# Designing a minibinder against a DUF4124 domain-containing protein

The target is the DUF4124 domain-containing protein from Gammaproteobacteria bacterium SG8_31.

Target sequence: MRYRSSYFHLVVFVLLASFSSALQAEQEVYRWVDDDGVVHFADRPVDPRAQRTGLHFESTNPDSVQKRLMQRDYEENQAAASETEQAESAAIEATRRAEEARTRDLQCNAARERYQVYTTAPRLYETLPGGERRYLTENELAAAREEAQADVDKWCD

Starting binder: NVYLEMFQHSQRLMARVGNGAGASRRVQIEIVKFVINQLEALLEQLKKNKYIKEGNDQAEKNKALMKEIEEYIKELKAEYEELKKELEEEEEEQ

A model of the two together, with the target as the first chain:
């Protein structure tokens, strides 16, 4: 903690606030957030940002107070880690779902484009390793068109 | 060209991952994995699209595109392994 700005503020306000909080049988807890976003708790308003929380603790047993504060910090850290892990899982799942939907759309578009080319061209060919064109026979063309149709059916609903 | 559009979409998604300041290493790994799978599926579609209509130079464009996709997949797989290594190092710094 122990933050250079917070240290300066703590020193100033310890002097201002020391007169009354220690004398009460019922101790109040004050809370403030420093410039680094760190939350502080104290038994008196040692910082101008300190606000009453409405909580109280047993000041006559300082070991018990320190033990409770350390246990609370541990439990809060465990809860925050769990929330972060759950948020990451949800973000991954949302991304996976959105990209799966986009993948289906893109596959459908590709299948439709191939089907359109195969069904509107009077002839199709492939390029052989030597650069020659081999034109499909009528049976091969019919089979290629059927395969293109099946691919559309697969990806487009 | 739908195949080029699919490739460019994957590249734009990867650009967003690289610029995602708030994305954890684990999220980056999963997104890179999705992009690799998407590109491999695109490559399979290009392999099915092997027949060409007369008067169209699309075959040469598709051939060049397939090479670009294959090279990009290699780059992404290397990035995927680097991210996994970085995640392991982060988890060991406990």
């Amino acid at each position: 903690m122990r933050y250079r700005s917070s240290y300066f503020h703590l020193v100033v306000f310890v002097l201002l606030a020391s007169f009354s909080s220690a004398l009460q049988a019922e101790q109040e807890v004050y809370r403030w957030v420093d410039d680094d976003g760190v939350v502080h708790f104290a038994d008196r308003p040692v910082d101008p940002r300190a606000q009453r929380t409405g909580l109280h603790f047993e000041s006559t047993n300082p070991d018990s107070v320190q033990k409770r504060l350390m246990q609370r910090d541990y439990e809060e850290n465990q809860a925050a880690a769990s929330e972060t892990e759950q948020a990451e899982s949800a973000a991954i799942e949302a991304t996976r779902r959105a990209e799966e939907a986009r993948t289906r759309d893109l596959q459908c578009n590709a299948a439709r484009e191939r089907y359109q080319v195969y069904t509107t061209a009077p002839r199709l060919y492939e390029t052989l390793p030597g650069g020659e064109r081999r034109y499909l026979t009528e049976n091969e063309l019919a089979a290629a068109r059927e395969e293109a149709q099946a691919d559309v059916d697969k990806w487009c609903d | 060209n739908v195949y080029l559009e699919m490739f460019q979409h994957s590249q734009r998604l990867m650009a967003r991952v690289g610029n995602g300041a708030g994305a954890s290493r684990r999220v980056q790994i999963e997104i890179v994995k999705f992009v690799i799978n998407q590109l491999e599926a695109l490559l399979e579609q290009l392999k099915k699209n092997k027949y060409i209509k007369e008067g169209n130079d699309q075959a040469e464009k598709n051939k060049a595109l397939m090479k670009e996709i294959e090279e990009y997949i290699k780059e992404l797989k290397a990035e995927y392994e680097e991210l996994k290594k970085e995640l392991e190092e982060e988890e060991e710094e406990q």

All structures and outcomes here are computed rather than measured, with each effect judged by comparing the scores of predicted interfaces.

## 1. Q38L/Y51N/K53Y

Binder Q38 hydrogen-bonds to target T103, binder Y51 nestles among target Y118, L124, E126, L136 and A144, and binder K53 touches target V117 and A121. What does Q38L/Y51N/K53Y do?

The variant scores below the start. N51 leaves the pocket for target Y125, L38 loses the hydrogen bond, and Y53 moves to target R123 and Y135. The emptied pocket is a plausible cause, though no substitution is isolated.

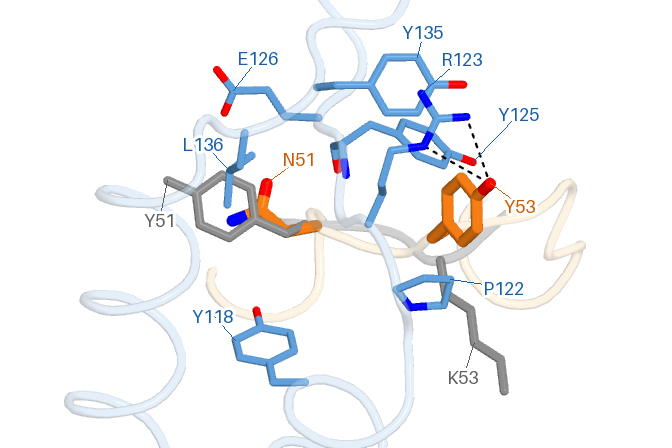
Y51N and K53Y, with old side chains gray, new ones orange, and target residues including Y118, R123 and Y125 blue. In every panel, a dashed line is a polar contact in that particular model; the text goes by what most predictions agree on, which may be fewer bonds.

## 2. A41T/Y51M

Binder A41 grazes target Q107, while binder Y51 fills its pocket. How does A41T/Y51M fare?

Predicted binding is far weaker. T41 meets target W155, and M51 only brushes target Y125, losing the backbone hydrogen bond to target Y118. A flexible hydrophobic chain may be a poor substitute for a flat ring, although T41 could contribute.

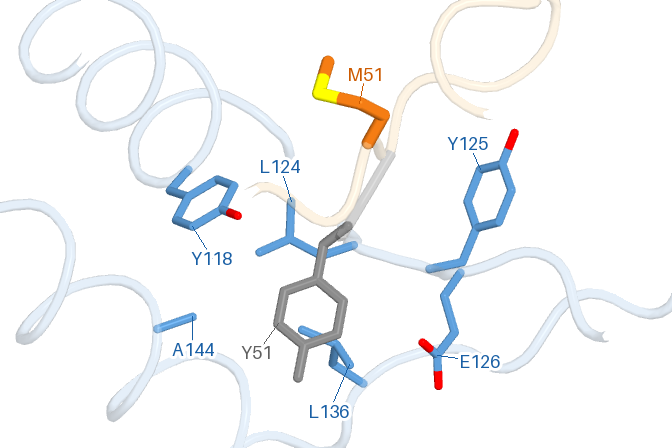
Y51M, with target Y118, L124, Y125 and L136.

## 3. Y51F

Y51F removes only the hydroxyl from the binder's ring beside target Y118 and L124. Does that matter?

The score is about the same, so the starting design stays. The pose shifts, but F51 keeps the pocket contacts and backbone hydrogen bond, suggesting that the ring matters more than its hydroxyl.

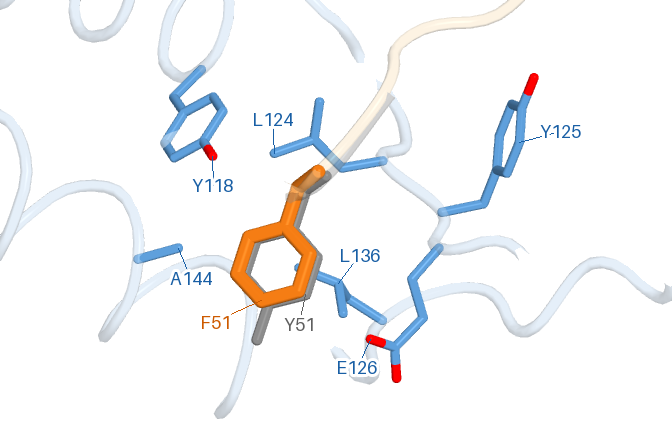
Y51F, with target Y118, L124, L136 and A144.

## 4. L42K

Binder L42, in the second helix, lies just within reach of target Q107. What happens when L42K puts a charge there?

Predicted affinity is higher, making this the best design so far. K42 itself only skims target L106. In the shifted pose, binder F34 reaches target T95 and binder Q38 hydrogen-bonds to target E99, while the first helix loses contacts. The gain may come from this repositioning.

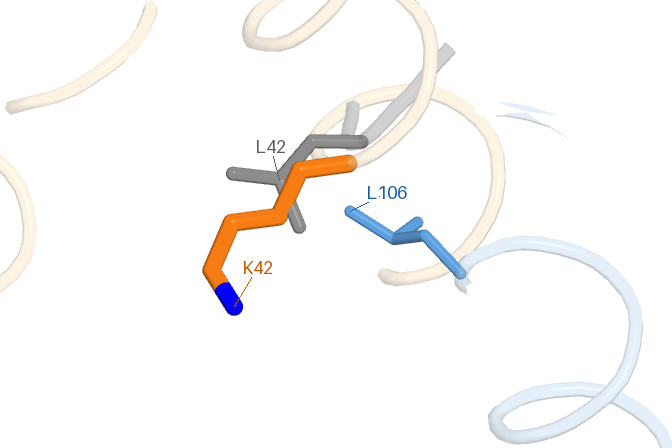
L42K beside target L106, with the old binder laid onto the new pose.

## 5. I52Y

Binder loop residue I52 rests against target Y125, and their backbones share a hydrogen bond. What does an aromatic ring change in I52Y?

Predicted binding holds level, and the substitution is not kept. Both interactions survive a shift in pose, as seems reasonable for a pairing that relies on backbone atoms.

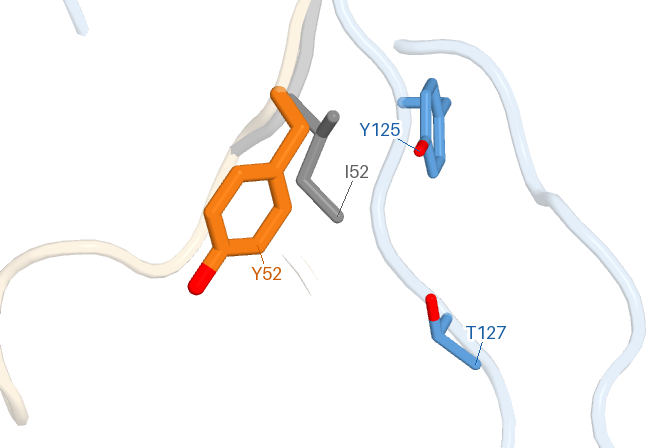
I52Y, with target Y125 and T127.

## 6. Q45L

Binder Q45, in the second helix, hydrogen-bonds to target Q107 and R114 and touches target A110. How does the nonpolar Q45L compare?

It scores far below the best design so far. The pose moves, and L45 retains only contact with target Q107. Leucine's side chain cannot hydrogen-bond, which probably makes it a poor partner for this polar patch.

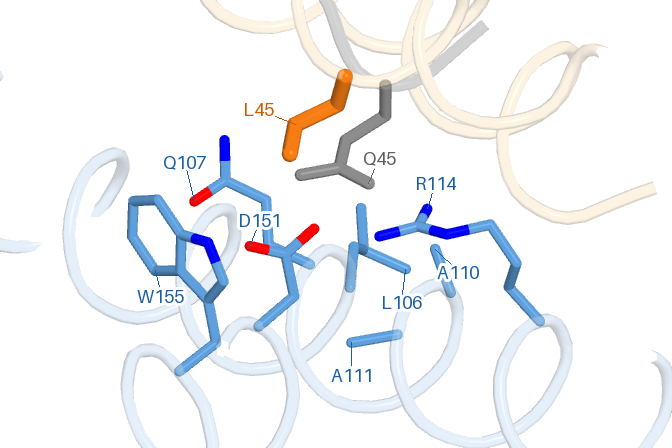
Q45L, with target Q107, A110 and R114.

## 7. E5Q/I52Y/E68W

Binder E5 and E68, in the first and third helices, have no stable target contact, while binder I52 pairs with target Y125. What comes of E5Q/I52Y/E68W?

The score hardly moves, and nothing is carried forward. Q5 and W68 stay off the interface, and Y52 keeps the pairing. Binder H9 and Q38 lose hydrogen bonds to target E99 with no evident net cost.

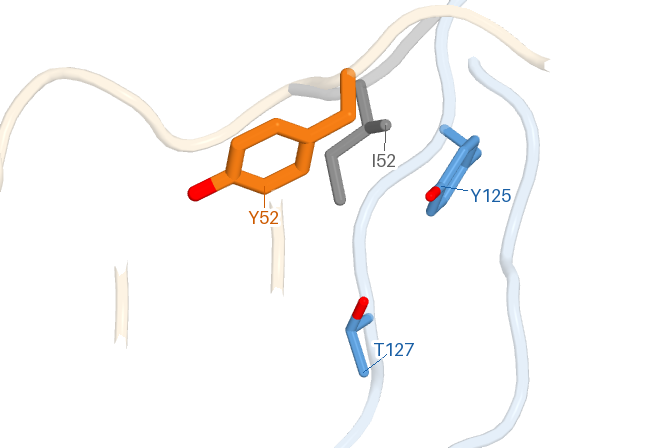
I52Y in this combination, with target Y125 and T127.

## 8. F34I/A41I

On the binder's second helix, F34 lies against target T95, R96 and E99, and A41 against target Q107. What if F34I/A41I shrinks one and enlarges the other?

Predicted affinity is essentially unchanged, so neither is kept. I34 still meets target R96 and E99, and I41 adds target T103 and W155. Binder Q45 loses hydrogen bonds, however, so gains and losses may cancel.

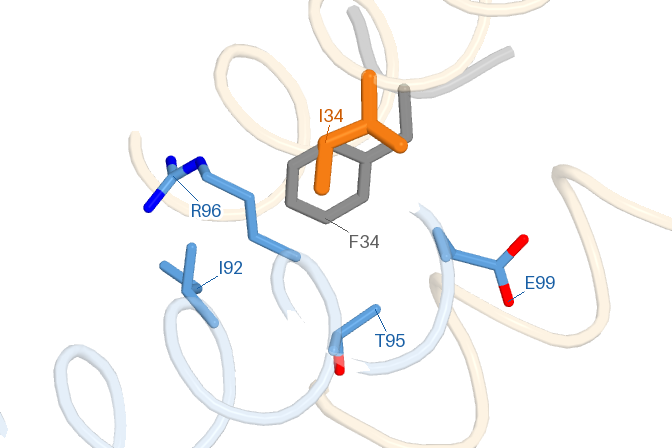
F34I, with target I92, T95, R96 and E99.

## 9. V2I/K53Y

Binder V2 now makes no lasting contact, and binder K53 touches target V117. Where does V2I/K53Y land?

It is inferior by the score. I2 remains unengaged and Y53 adds target A121, but neighboring binder E54 no longer rests against target Y135. The ring may disturb the loop, though its effect is not isolated.

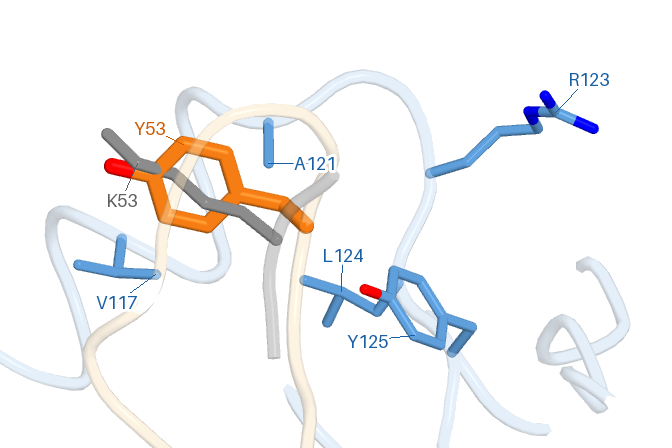
K53Y, with target V117, A121 and R123.

## 10. Y51F

With K42 in place, binder Y51 still sits among target Y118, L124, L136 and A144. How does Y51F behave in this setting?

It roughly ties the best design so far, and tyrosine stays. F51 preserves those contacts and adds target E126, again suggesting that the hydroxyl is dispensable.

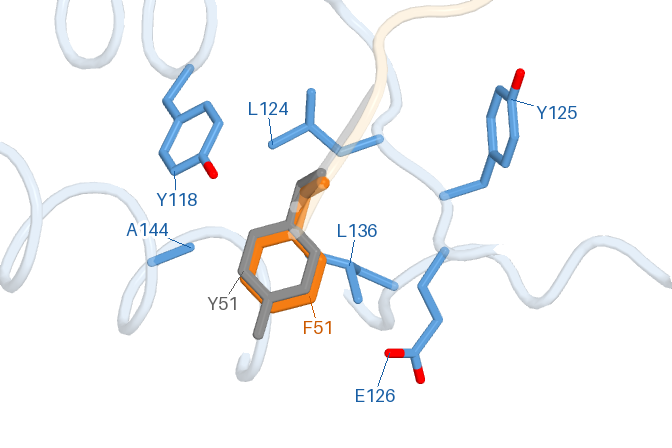
Y51F, with target Y118, L124, E126 and L136.

## 11. I31L

Binder I31, in the second helix, has no consistent partner on the target. Does moving its side-chain branch with I31L make a difference?

The variant is predicted to bind more weakly. L31 also lacks a partner, but the pose shifts, gaining first-helix contacts and losing others with target T95, E99 and Y135. The effect seems indirect, perhaps arising from how the binder's helices fit together.

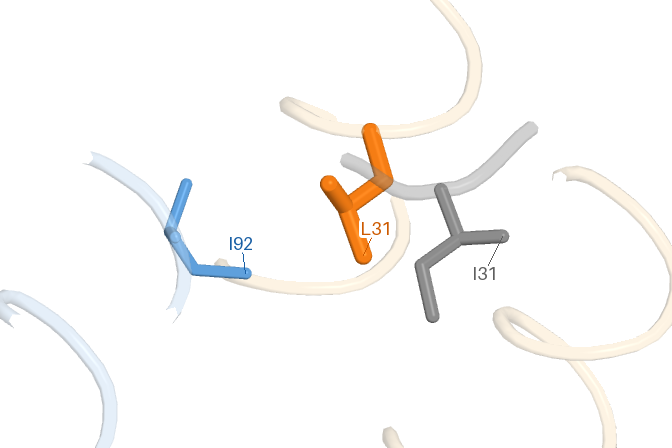
I31L, with target I92.

## 12. A41I/K53Y

Binder A41 contacts target Q107, and binder K53 contacts target V117. What does the added bulk of A41I/K53Y do?

Predicted affinity is much lower. I41 trades target Q107 for W155, Y53 adds target A121, and the second helix loses interactions with target I92, T95 and E99. Since A41I is tolerated alongside F34I, suspicion falls on K53Y or on the combination.

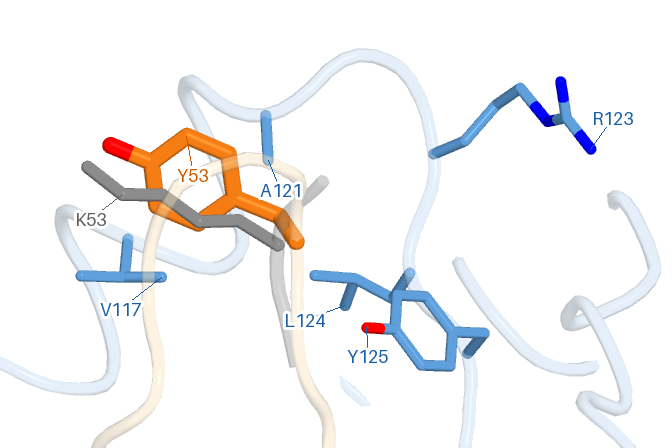
K53Y, with target V117, A121 and Y125.

## 13. E30Q/N49S/E68R

Binder E30 leans on target I92, binder N49 hydrogen-bonds to target R114, and binder E68 is off the interface. What follows from E30Q/N49S/E68R?

This variant is far inferior by the score. Q30 and S49 barely reach the old partners, R68 stays unengaged, and binder Q38 and Q45 lose hydrogen bonds. Serine may be too short to hold target R114, but the charge changes could also matter.

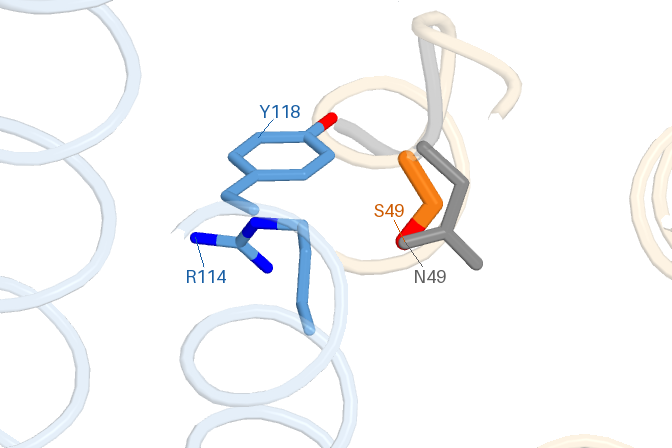
N49S, with target R114 and Y118.

## 14. F34I/I52Y/E54I

Binder E54 forms salt bridges with target R123 and R133 and a hydrogen bond with target Y135. Binder F34 covers target T95, R96 and E99, and binder I52 pairs with target Y125. How does F34I/I52Y/E54I fare?

It is predicted to bind more tightly and becomes the best design so far. I34 and Y52 keep the old contacts, while I54 gives up the polar bonds but stays against target Y135. Nonpolar contact may serve better than salt bridges that compete with water, but E54I is never tested alone, so the credit belongs to the set.

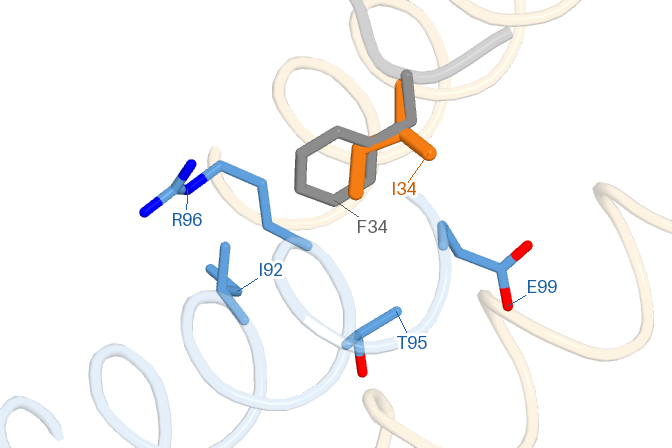
F34I, with target T95, R96 and E99.

## 15. I54Y/E82Y

Binder I54 touches target Y135, and binder E82, in the third helix, has no regular contact. What do the tyrosines of I54Y/E82Y bring?

Predicted binding is about equal, and neither is retained. Y54 also rests on target Y135, while Y82 finds no partner. Position 54 appears to accept either a branched or an aromatic side chain.

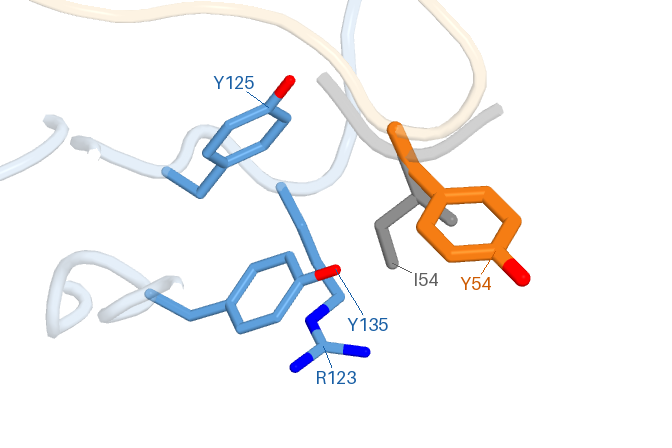
I54Y, with target R123, Y125 and Y135.

## 16. N49H

Binder loop residue N49 hydrogen-bonds to target R114. What happens when N49H swaps its amide for a ring?

The variant scores below the best design so far. H49 touches target R114 without the hydrogen bond, and binder Q38 and Q45 lose bonds too, although the first helix gains contacts. As with serine, the likely problem is losing asparagine's particular reach and geometry.

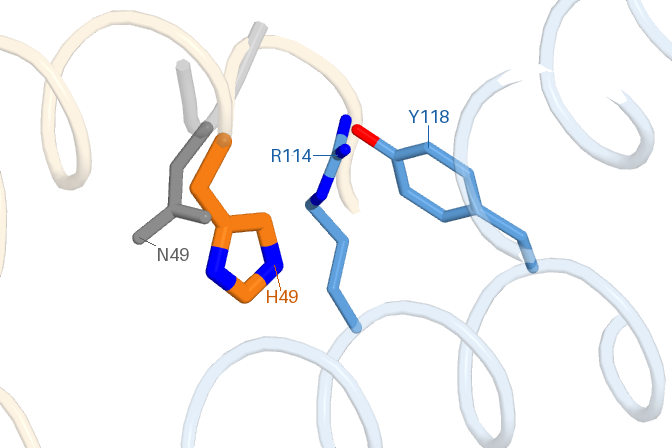
N49H, with target R114 and Y118.

## 17. K42L/L87A

Binder K42 now lies against target L106, while binder L87, in the third helix, is outside the interface. What does K42L/L87A, which restores the original leucine at 42, produce?

Predicted binding is stronger, and both substitutions are kept. L42 meets target L106, A87 stays unengaged, and the first helix gains contacts with target R102, L106 and A110. Leucine may suit this nonpolar neighbor in the present setting. Lysine scores above it earlier, though, so either the preference depends on context or L87A contributes indirectly.

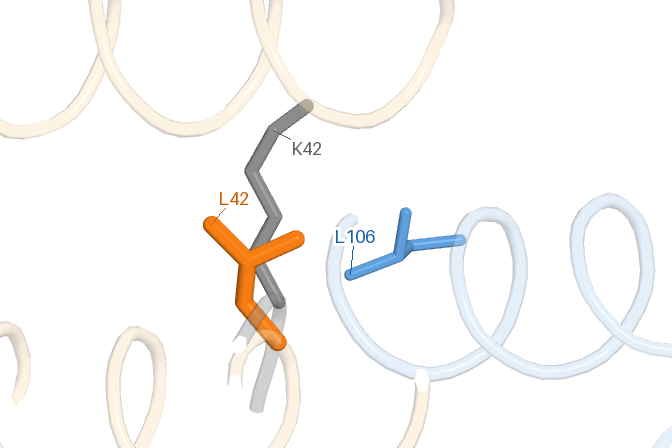
K42L, with target L106.

## What the predictions favor

The last variant is the best overall. It carries F34I/I52Y/E54I/L87A relative to the start, scores far above it, and has a confidently predicted interface.

Final binder: NVYLEMFQHSQRLMARVGNGAGASRRVQIEIVKIVINQLEALLEQLKKNKYYKIGNDQAEKNKALMKEIEEYIKELKAEYEELKKEAEEEEEEQ

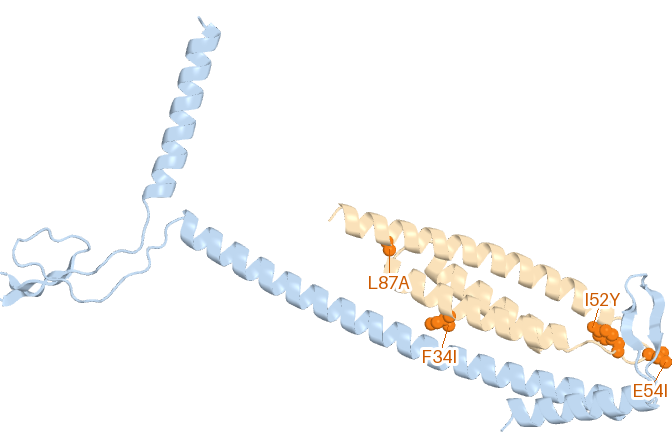
The final complex, with the target pale blue, the binder pale orange, and side chains that differ from the start as orange spheres.

The predictions favor an aromatic ring, tyrosine or phenylalanine, at binder position 51, in the pocket around target Y118, L124 and L136. They also favor the amides of binder Q45 and N49, which hydrogen-bond to target R114. Isoleucine or tyrosine serves at binder position 52, pairing with target Y125, and at 54, against target Y135, where salt bridges appear unnecessary. Along the binder's second helix, position 34 accepts isoleucine or phenylalanine, 31 prefers isoleucine to leucine, and 42 shows no fixed preference.

The binder substitutions to avoid are Q45L, N49H and I31L. K53Y, N49S and non-aromatic residues at 51 also call for caution: they appear only in combinations, but every variant carrying one has lower predicted affinity.